Engineer: What is the target, and where does the binder sit?

Analyst: It is a KfrA N-terminal DNA-binding domain-containing protein from Burkholderiaceae, possibly just one domain of it. The binder, a nanobody, is modelled against a helical surface and an adjoining loop. Every structure and outcome here is a prediction, with no experiment behind it.

Engineer: The target sequence is: MSAANTDTLARMRSALDQHTGGSLPAAELVKSWREAASALTLPPVFGQAMEELLRRLEMSAVFAQDSCSFSSTAVTDQLKRWLDKAATV

The starting nanobody is: QVQLVESGGGLVQPGGSLRLSCVASGFTFSTTPDAFVGWFRQAPGKEREGLSLIAIGGDGITSYSDSVKGRFTISRDNAKNTVYLQMNSLKPEDTAVYYCVALLFRSGTVYKYWGQGTQVTVSS

Predicted complex (target, then binder):
């Protein structure tokens, strides 16, 4: 796919890795990905899927604020898969 | 005003099943597709534990905590403004007050709304 997408996807992957490593809060990850998405050239279904996942991450993070044990690992795995698919277009 | 009313709690033997219901009022699932609804529980002397979360719109994507994954199933009936928690293979450790929680986007902010809770007791 385009070279412009490659650089943007690499930045998005770096932000996701920082989040899963504990150094970037979910709200900052969501903000970073929404800002980066404007630079991507992908079929519209990718943007729709991304936004559903980001809303899920946002809501899961707010939900987890009151919990001793709830995590968003399933959502972050899906974001990783989204990146993998976007890299092949 | 958003209200959530839980029902379906009670006394059940270990290995048994219960189905909790959460009826929402003050918003309509069909017109609030960006809402999420979930379940918490709190046992005496323990911290609150988030159990499951479901998106009201779209495909209804669900999430579960590791402690209940495979045993509990969250579902929705948007026509009835209701979310369910099917609890199978219940253990004494599941004894707690179960709370329904709604998460709504309003003016760019996520608001949380809590139900009053329903008691589930798992005992011989």
């Amino acid at each position: 796919m385009s070279a412009a997408n490659t650089d943007t996807l690499a930045r998005m992957r770096s932000a996701l890795d920082q989040h899963t490593g504990g150094s970037l809060p979910a709200a900052e990850l969501v903000k970073s990905w929404r800002e980066a998405a404007s630079a991507l050239t992908l079929p519209p279904v990718f943007g729709q899927a991304m936004e559903e996942l980001l809303r899920r991450l946002e809501m899961s993070a707010v939900f987890a604020q009151d919990s001793c044990s709830f995590s968003s690992t399933a959502v972050t795995d899906q974001l990783k898969r989204w990146l993998d698919k976007a890299a092949t277009v | 005003q958003v209200q959530l009313v839980e029902s379906g709690g009670g006394l059940v033997q270990p290995g048994g099943s219960l189905r909790l219901s959460c009826v929402a009022s003050g918003f309509t699932f069909s017109t609030t597709p960006d809402a999420f609804v979930g379940w918490f529980r709190q046992a005496p002397g323990k911290e609150r534990e988030g159990l499951s979360l479901i998106a009201i719109g779209g495909d209804g994507i669900t999430s579960y905590s590791d402690s209940v994954k495979g045993r509990f199933t969250i579902s929705r009936d948007n026509a009835k403004n209701t979310v369910y928690l099917q609890m199978n293979s219940l253990k004494p450790e599941d004894t707690a007050v179960y709370y329904c929680v709604a998460l709504l986007f309003r003016s760019g902010t996520v608001y949380k709304y809590w139900g009053q809770g329903t008691q589930v007791t798992v005992s011989s």

With each chain numbered sequentially, not by an antibody scheme, what touches what?

Analyst: Binder F36 in CDR1 and L53 and I61 in CDR2 together cover target R56, M59, S60 and F63. CDR3 meets target M59, V62, F63 and D66, while the framework extends along target D66, S67, C68 and F70.

Engineer: Taking that as the running best, what do G38L and I61W do?

Analyst: Predicted binding is much weaker. Binder G38 in CDR1 only grazes target F63, and binder I61 rests on target R56. Both edits add bulk, so crowding is plausible, but the variant has no reliable placement to inspect. Neither is kept.

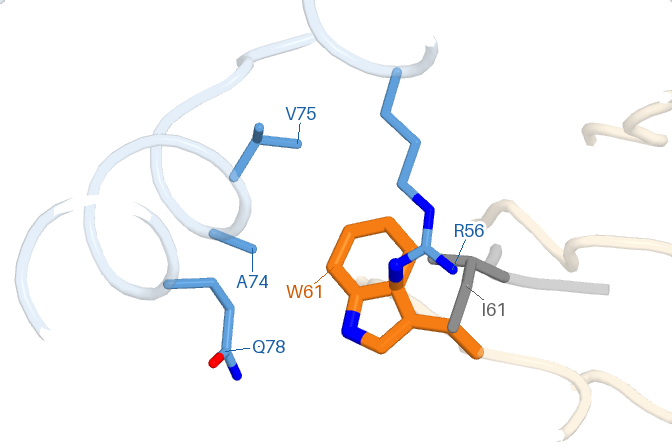
Binder edit I61W near target R56, A74, V75 and Q78, with the old side chain gray, the new one orange and target residues blue. The close-ups each come from a single predicted structure, whose polar contacts are dashed; the text follows the consensus of the predictions, so the two can differ.

Engineer: What about F36W with V110F?

Analyst: The pair is predicted to impair binding and is dropped. Binder F36 lies against target R56 and M59, and binder V110 in CDR3 against target M59 and V62. Larger side chains may not fit around that shared methionine, though the modelled complex is too uncertain to tell.

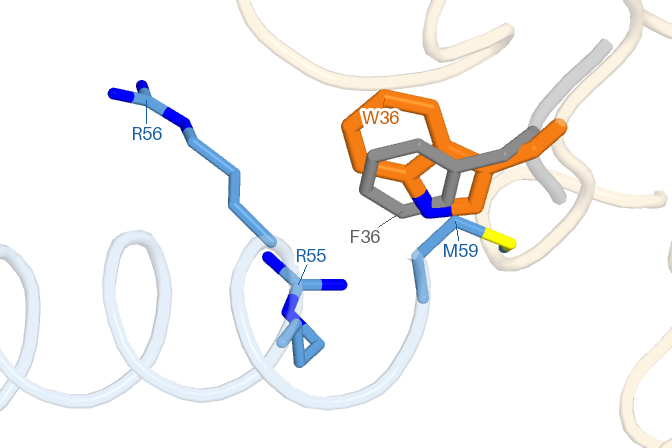
Binder edit F36W beside target R55, R56 and M59.

Engineer: And D34Y with F36Y, both in CDR1?

Analyst: Predicted binding is essentially unchanged, so the start remains the running best. Binder Y36 keeps the contacts with target R56 and M59. Binder Y34 leans on target R55, where the aspartate only skimmed target M59, but binder L103 loses target V62. Gain and loss may cancel.

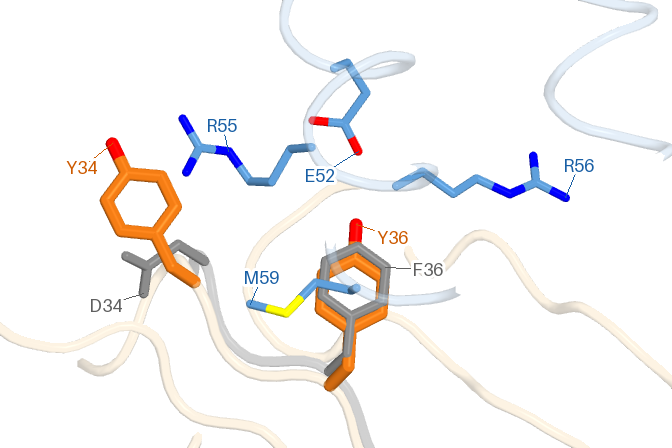
Binder edits F36Y and D34Y with target E52, R55, R56 and M59.

Engineer: How do L53W and I61R fare in CDR2?

Analyst: They are computed to be highly unfavorable, leaving no trustworthy binding geometry. Binder L53 sits against target S60 and F63, where tryptophan may be too large. An arginine at binder position 61 could also repel its neighbor, target R56.

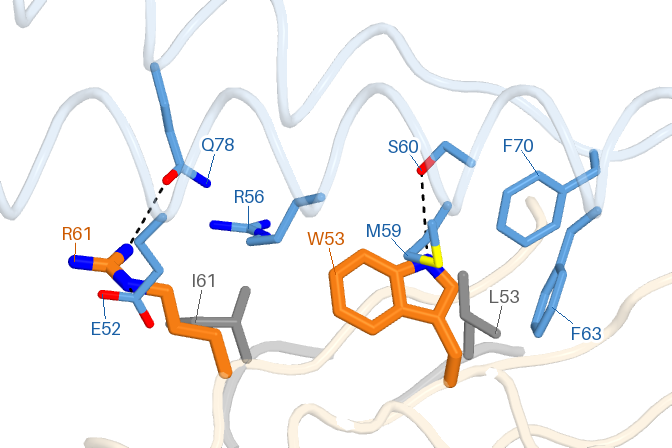
Binder edits L53W and I61R near target R56, S60, F63 and F70.

Engineer: What about L53Y and I61V at the same positions?

Analyst: These are predicted to destabilize the complex, so the start stands. The new contacts cannot be assigned with confidence. Tyrosine might crowd target S60 and F63, while the shorter valine might offer target R56 less surface.

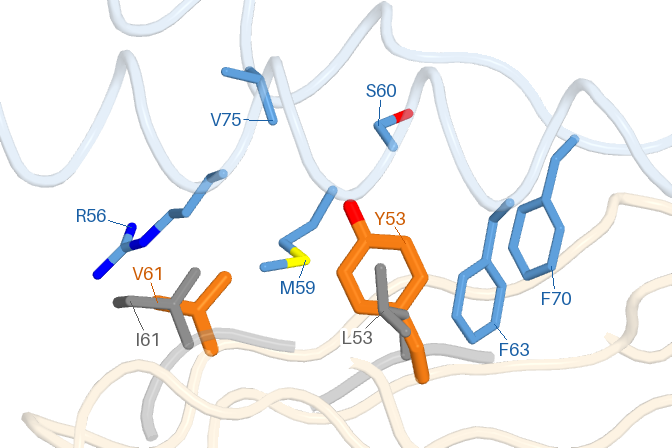
Binder edits L53Y and I61V near target R56, S60, F63 and V75.

Engineer: What happens with I61L and F105L?

Analyst: Predicted binding is stronger, and both edits enter the running best. Binder L61 keeps target R56 and also reaches target A74 and V75. Leucine branches farther from the backbone than isoleucine, which may suit this small hydrophobic patch. In CDR3, binder F105 brushes target R55 and M59, and its replacement brushes only the methionine. The contacts point to position 61, but the edits are not separated.

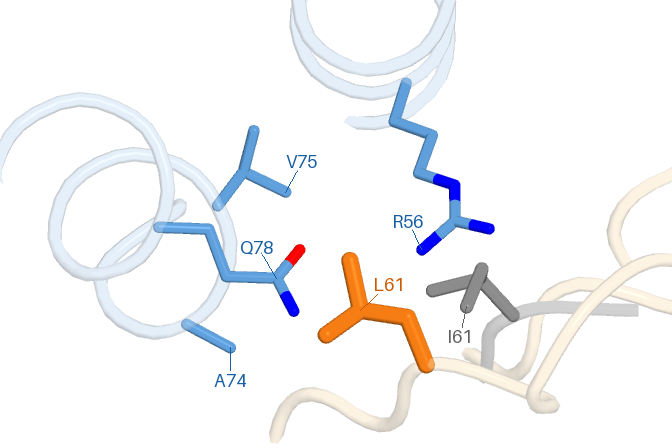
Binder edit I61L with target R56, A74, V75 and Q78.

Engineer: From there, what do D34E and L103W do?

Analyst: They are predicted to diminish binding sharply and are left out. Binder L103 in CDR3 nestles against target M59 and F63, while binder D34 has only glancing contacts. Tryptophan may overfill the leucine's space, although no dependable model of the complex shows this.

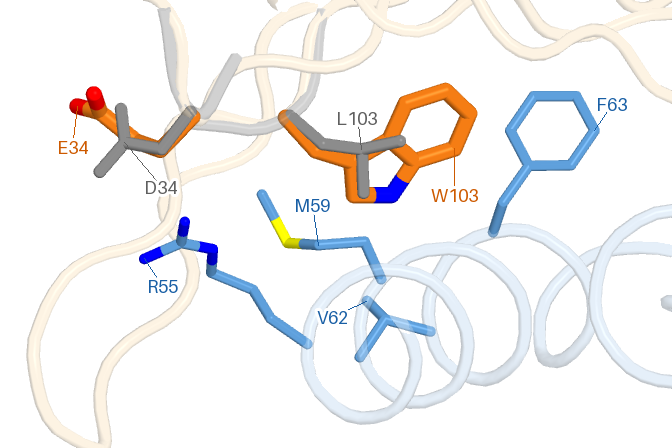
Binder edits L103W and D34E, laid onto the earlier design's pose, with target R55, M59, V62 and F63.

Engineer: And P33R with V110I?

Analyst: This variant is predicted to boost binding greatly and becomes the running best. Binder I110 retains target M59 and V62 and adds target E58, suggesting that one extra carbon fills available space. Binder position 33 in CDR1 has no lasting contact before or after, though removing proline might let the loop settle differently. Elsewhere, binder D34 gains a salt bridge to target R55, and binder D59 and L61 engage target Q78. Binder S63 loses target F70, and binder K112 loses target V62.

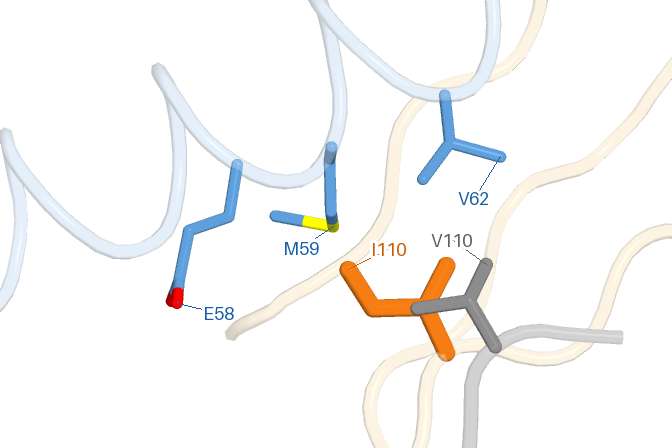
Binder edit V110I beside target E58, M59 and V62.

Engineer: What do D59A and L61I give?

Analyst: Much weaker predicted binding, so neither stays. Binder D59 in CDR2 forms a salt bridge with target R56 and a hydrogen bond with target Q78, and alanine makes neither. Binder I61 retreats from target A74, V75 and Q78 to target R56. Either loss could matter, and the recovered contacts of binder S63 and K112 apparently do not compensate.

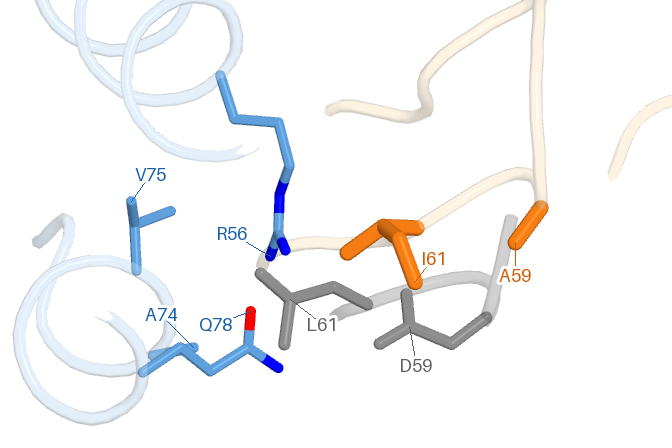
Binder edits L61I and D59A with target R56, A74, V75 and Q78.

Engineer: How about A35G and K112V?

Analyst: They are predicted to destabilize the complex severely, and the nanobody's position becomes uncertain. Binder K112 in CDR3 forms a salt bridge with target D66, which valine cannot do. Binder A35 in CDR1 hardly meets target M59, but glycine could loosen that loop.

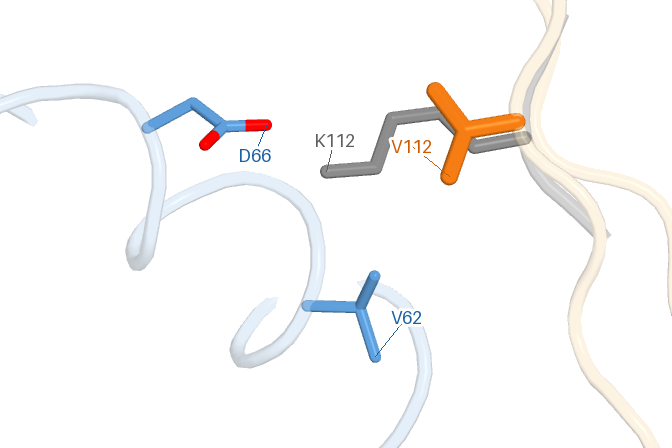
Binder edit K112V near target V62 and D66.

Engineer: And L105T with K112R?

Analyst: That pair is computed to be very unfavorable and is set aside. Binder R112 keeps the bridge to target D66 and adds target V62, F63 and Q65. Binder T105 trades leucine's packing against target R55 and M59 for a hydrogen bond to that arginine. Binder D34, F40 and E47 also lose packing, against target R55, D66 and C68 respectively. These losses may outweigh the new contacts.

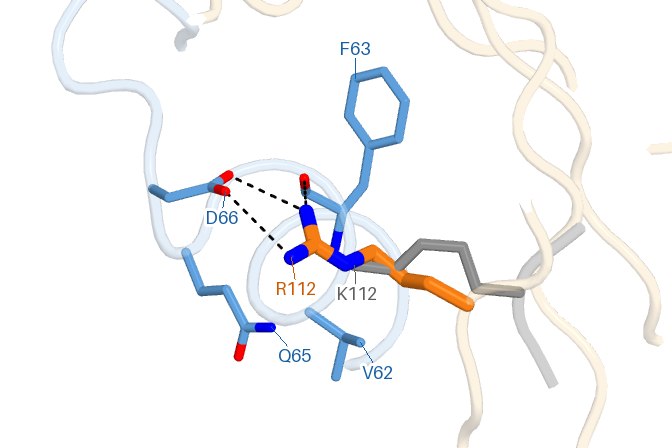
Binder edit K112R with target V62, F63, Q65 and D66.

Engineer: What do G58A and D59E do in CDR2?

Analyst: They are predicted to impair binding markedly. Binder position 58 stays marginal to the interface. Binder E59 keeps the negative charge yet loses both the bridge to target R56 and the hydrogen bond to target Q78. Aspartate's shorter reach may be needed, or the loop may depend on glycine's flexibility.

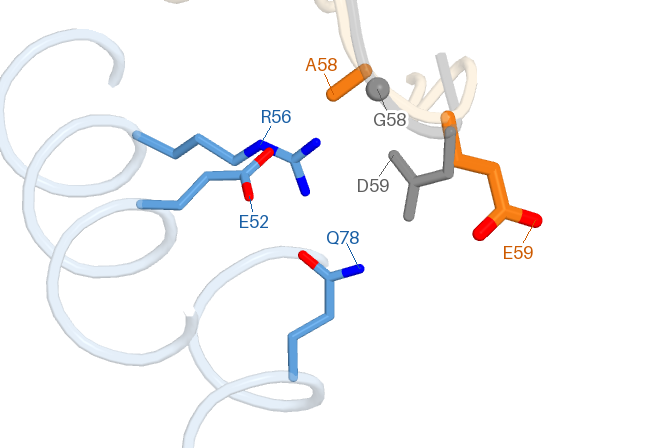
Binder edits D59E and G58A near target E52, R56 and Q78.

Engineer: What about D34G with L61I?

Analyst: Predicted binding is far weaker, and the running best holds. Binder G34 gives up the salt bridge and packing with target R55. Binder I61 again leaves target A74, V75 and Q78 for target R56, and binder D59 loses its bond to target Q78. This fits a preference for leucine, though the missing charge could matter as much.

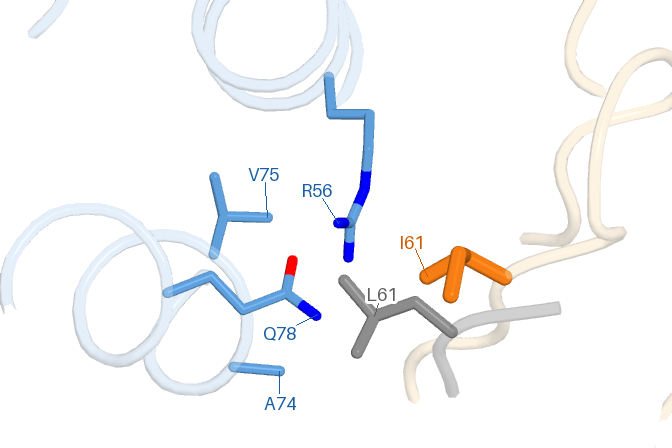
Binder edit L61I beside target R56, A74, V75 and Q78.

Engineer: How do F36M and L105Y fare?

Analyst: They are predicted to improve binding, and both join the running best. Binder M36 covers target R56 and M59 as phenylalanine did. Binder Y105 keeps target R55 and M59 and adds packing and a hydrogen bond with target E58, plausibly because tyrosine combines a broad ring with a polar tip. Salt bridges also appear from binder R33 to target E52 and binder R48 to target D66, along with a hydrogen bond from binder S63 to target S72. The credit belongs to the pair.

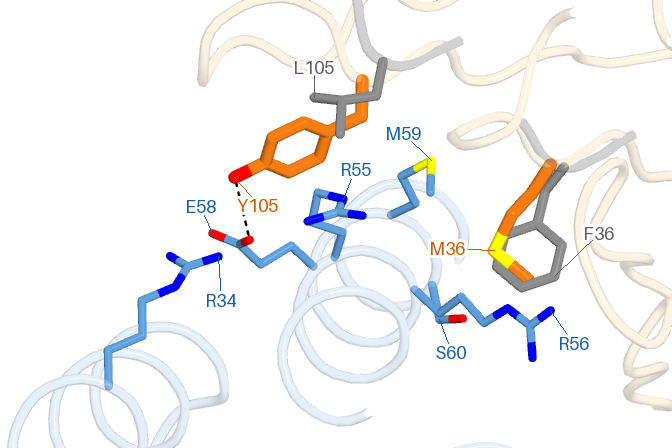
Binder edits L105Y and F36M with target R55, R56, E58 and M59.

Engineer: What happens with L53V and D59N?

Analyst: They are predicted to diminish binding and are not kept. Binder V53 holds target F63 but no longer reaches target S60. Binder N59 resembles aspartate in shape but lacks its charge, and the salt bridge to target R56 fades to a faint contact.

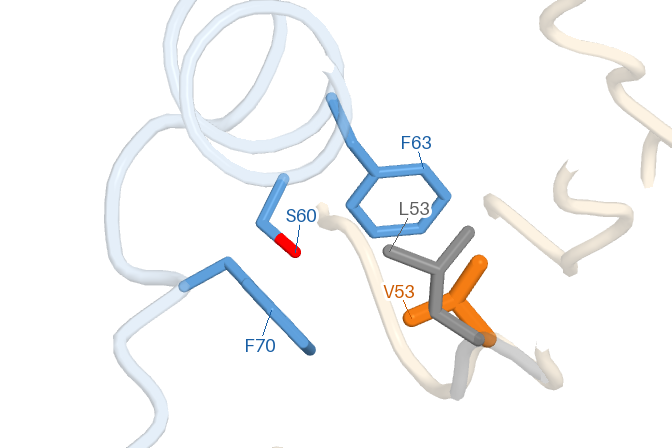
Binder edit L53V near target S60, F63 and F70.

Engineer: And D34L with M36Q?

Analyst: This variant is computed to be strongly unfavorable. Binder L34 still lies against target R55 but cannot pair with its charge. Binder Q36 keeps target M59 and swaps packing against target R56 for a hydrogen bond to its backbone, perhaps a poor trade in a partly nonpolar spot. Binder R48 also loses its bridge to target D66.

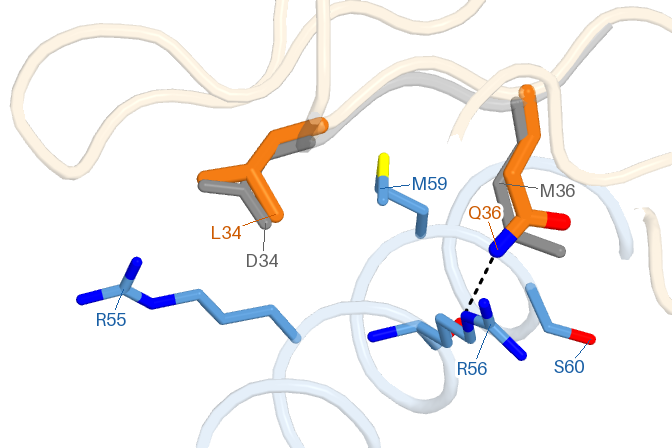
Binder edits M36Q and D34L with target R55, R56, M59 and S60.

Engineer: What about D34P and D59W?

Analyst: Predicted binding is weaker, so both are dropped. Binder P34 touches target R55 and M59, while binder W59 spreads over target A49, E52 and L53 and makes a backbone hydrogen bond to target R56. The added surface apparently cannot replace the aspartates' salt bridges and the one from binder R48 to target D66, all of which disappear.

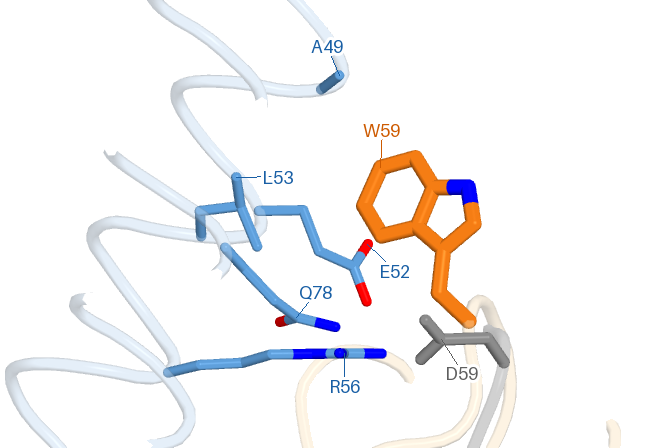
Binder edit D59W beside target A49, E52, L53 and R56.

Engineer: What do D34W and M36L give?

Analyst: They are predicted to destabilize the complex substantially. Binder W34 rests on target E52 and R55 without the old salt bridge, and binder L36 retains target M59 but not R56. Binder R48, G57 and L103 lose their contacts with target D66, R56 and V62 respectively, suggesting that the disturbance spreads beyond CDR1.

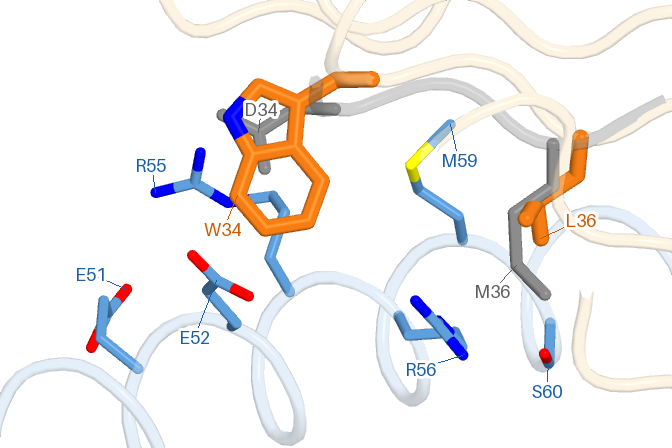
Binder edits D34W and M36L with target E52, R55, R56 and M59.

Engineer: And M36T with G58E?

Analyst: The pair is predicted to impair binding, leaving the running best unchanged. Binder T36 reaches target M59 but seems too short for target R56. Binder E58 finds no stable partner, where glycine lightly met that arginine. The backbone hydrogen bond from binder G57 to target R56 goes, as does the bridge from binder R48 to target D66.

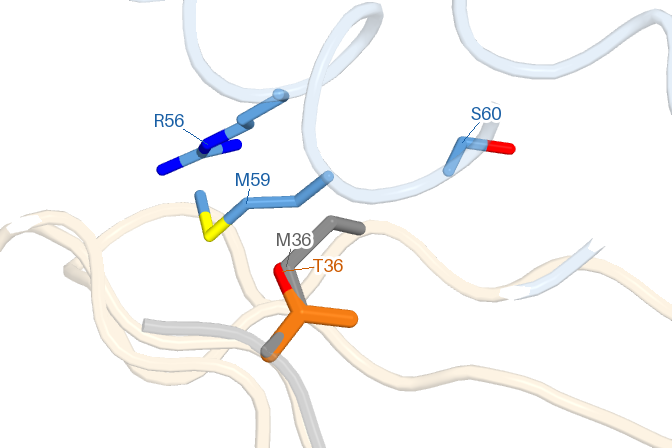
Binder edit M36T near target R56, M59 and S60.

Engineer: Which design is best overall?

Analyst: The one carrying P33R, F36M, I61L, F105Y and V110I. Its modelled interface is confident, and its predicted binding is much stronger than the start's. Its sequence is: QVQLVESGGGLVQPGGSLRLSCVASGFTFSTTRDAMVGWFRQAPGKEREGLSLIAIGGDGLTSYSDSVKGRFTISRDNAKNTVYLQMNSLKPEDTAVYYCVALLYRSGTIYKYWGQGTQVTVSS

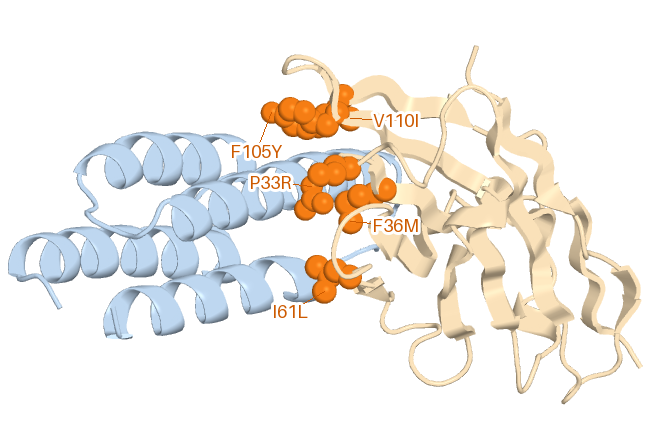
The whole final complex, with the target pale blue, the binder pale orange and side chains that differ from the start as orange spheres.

Engineer: So what does this target want from a binder?

Analyst: The edits come in pairs, so preferences at single positions are inferences. The predictions favor medium-sized hydrophobic side chains around target M59, V62 and F63, supplied by binder M36, L53, L103 and I110. Position 36 also seems to accept phenylalanine or tyrosine, which likewise span target R56 and M59. Binder L61 suits target A74 and V75, and binder Y105 offers target E58 both packing and a hydrogen bond.

Around that center, they favor matched charges: binder D34 with target R55, binder D59 with target R56, binder R33 with target E52, and binder K112 and R48 with target D66. The framework holds the target loop from S67 to S72.

They disfavor variants that put large rings at binder positions 53, 61, 103 or 110, remove the paired charges, or replace binder G38 or G58. Even the conservative edits D59E, K112R and L61I appear in variants with much weaker predicted binding, so length and branching seem to matter alongside chemical class.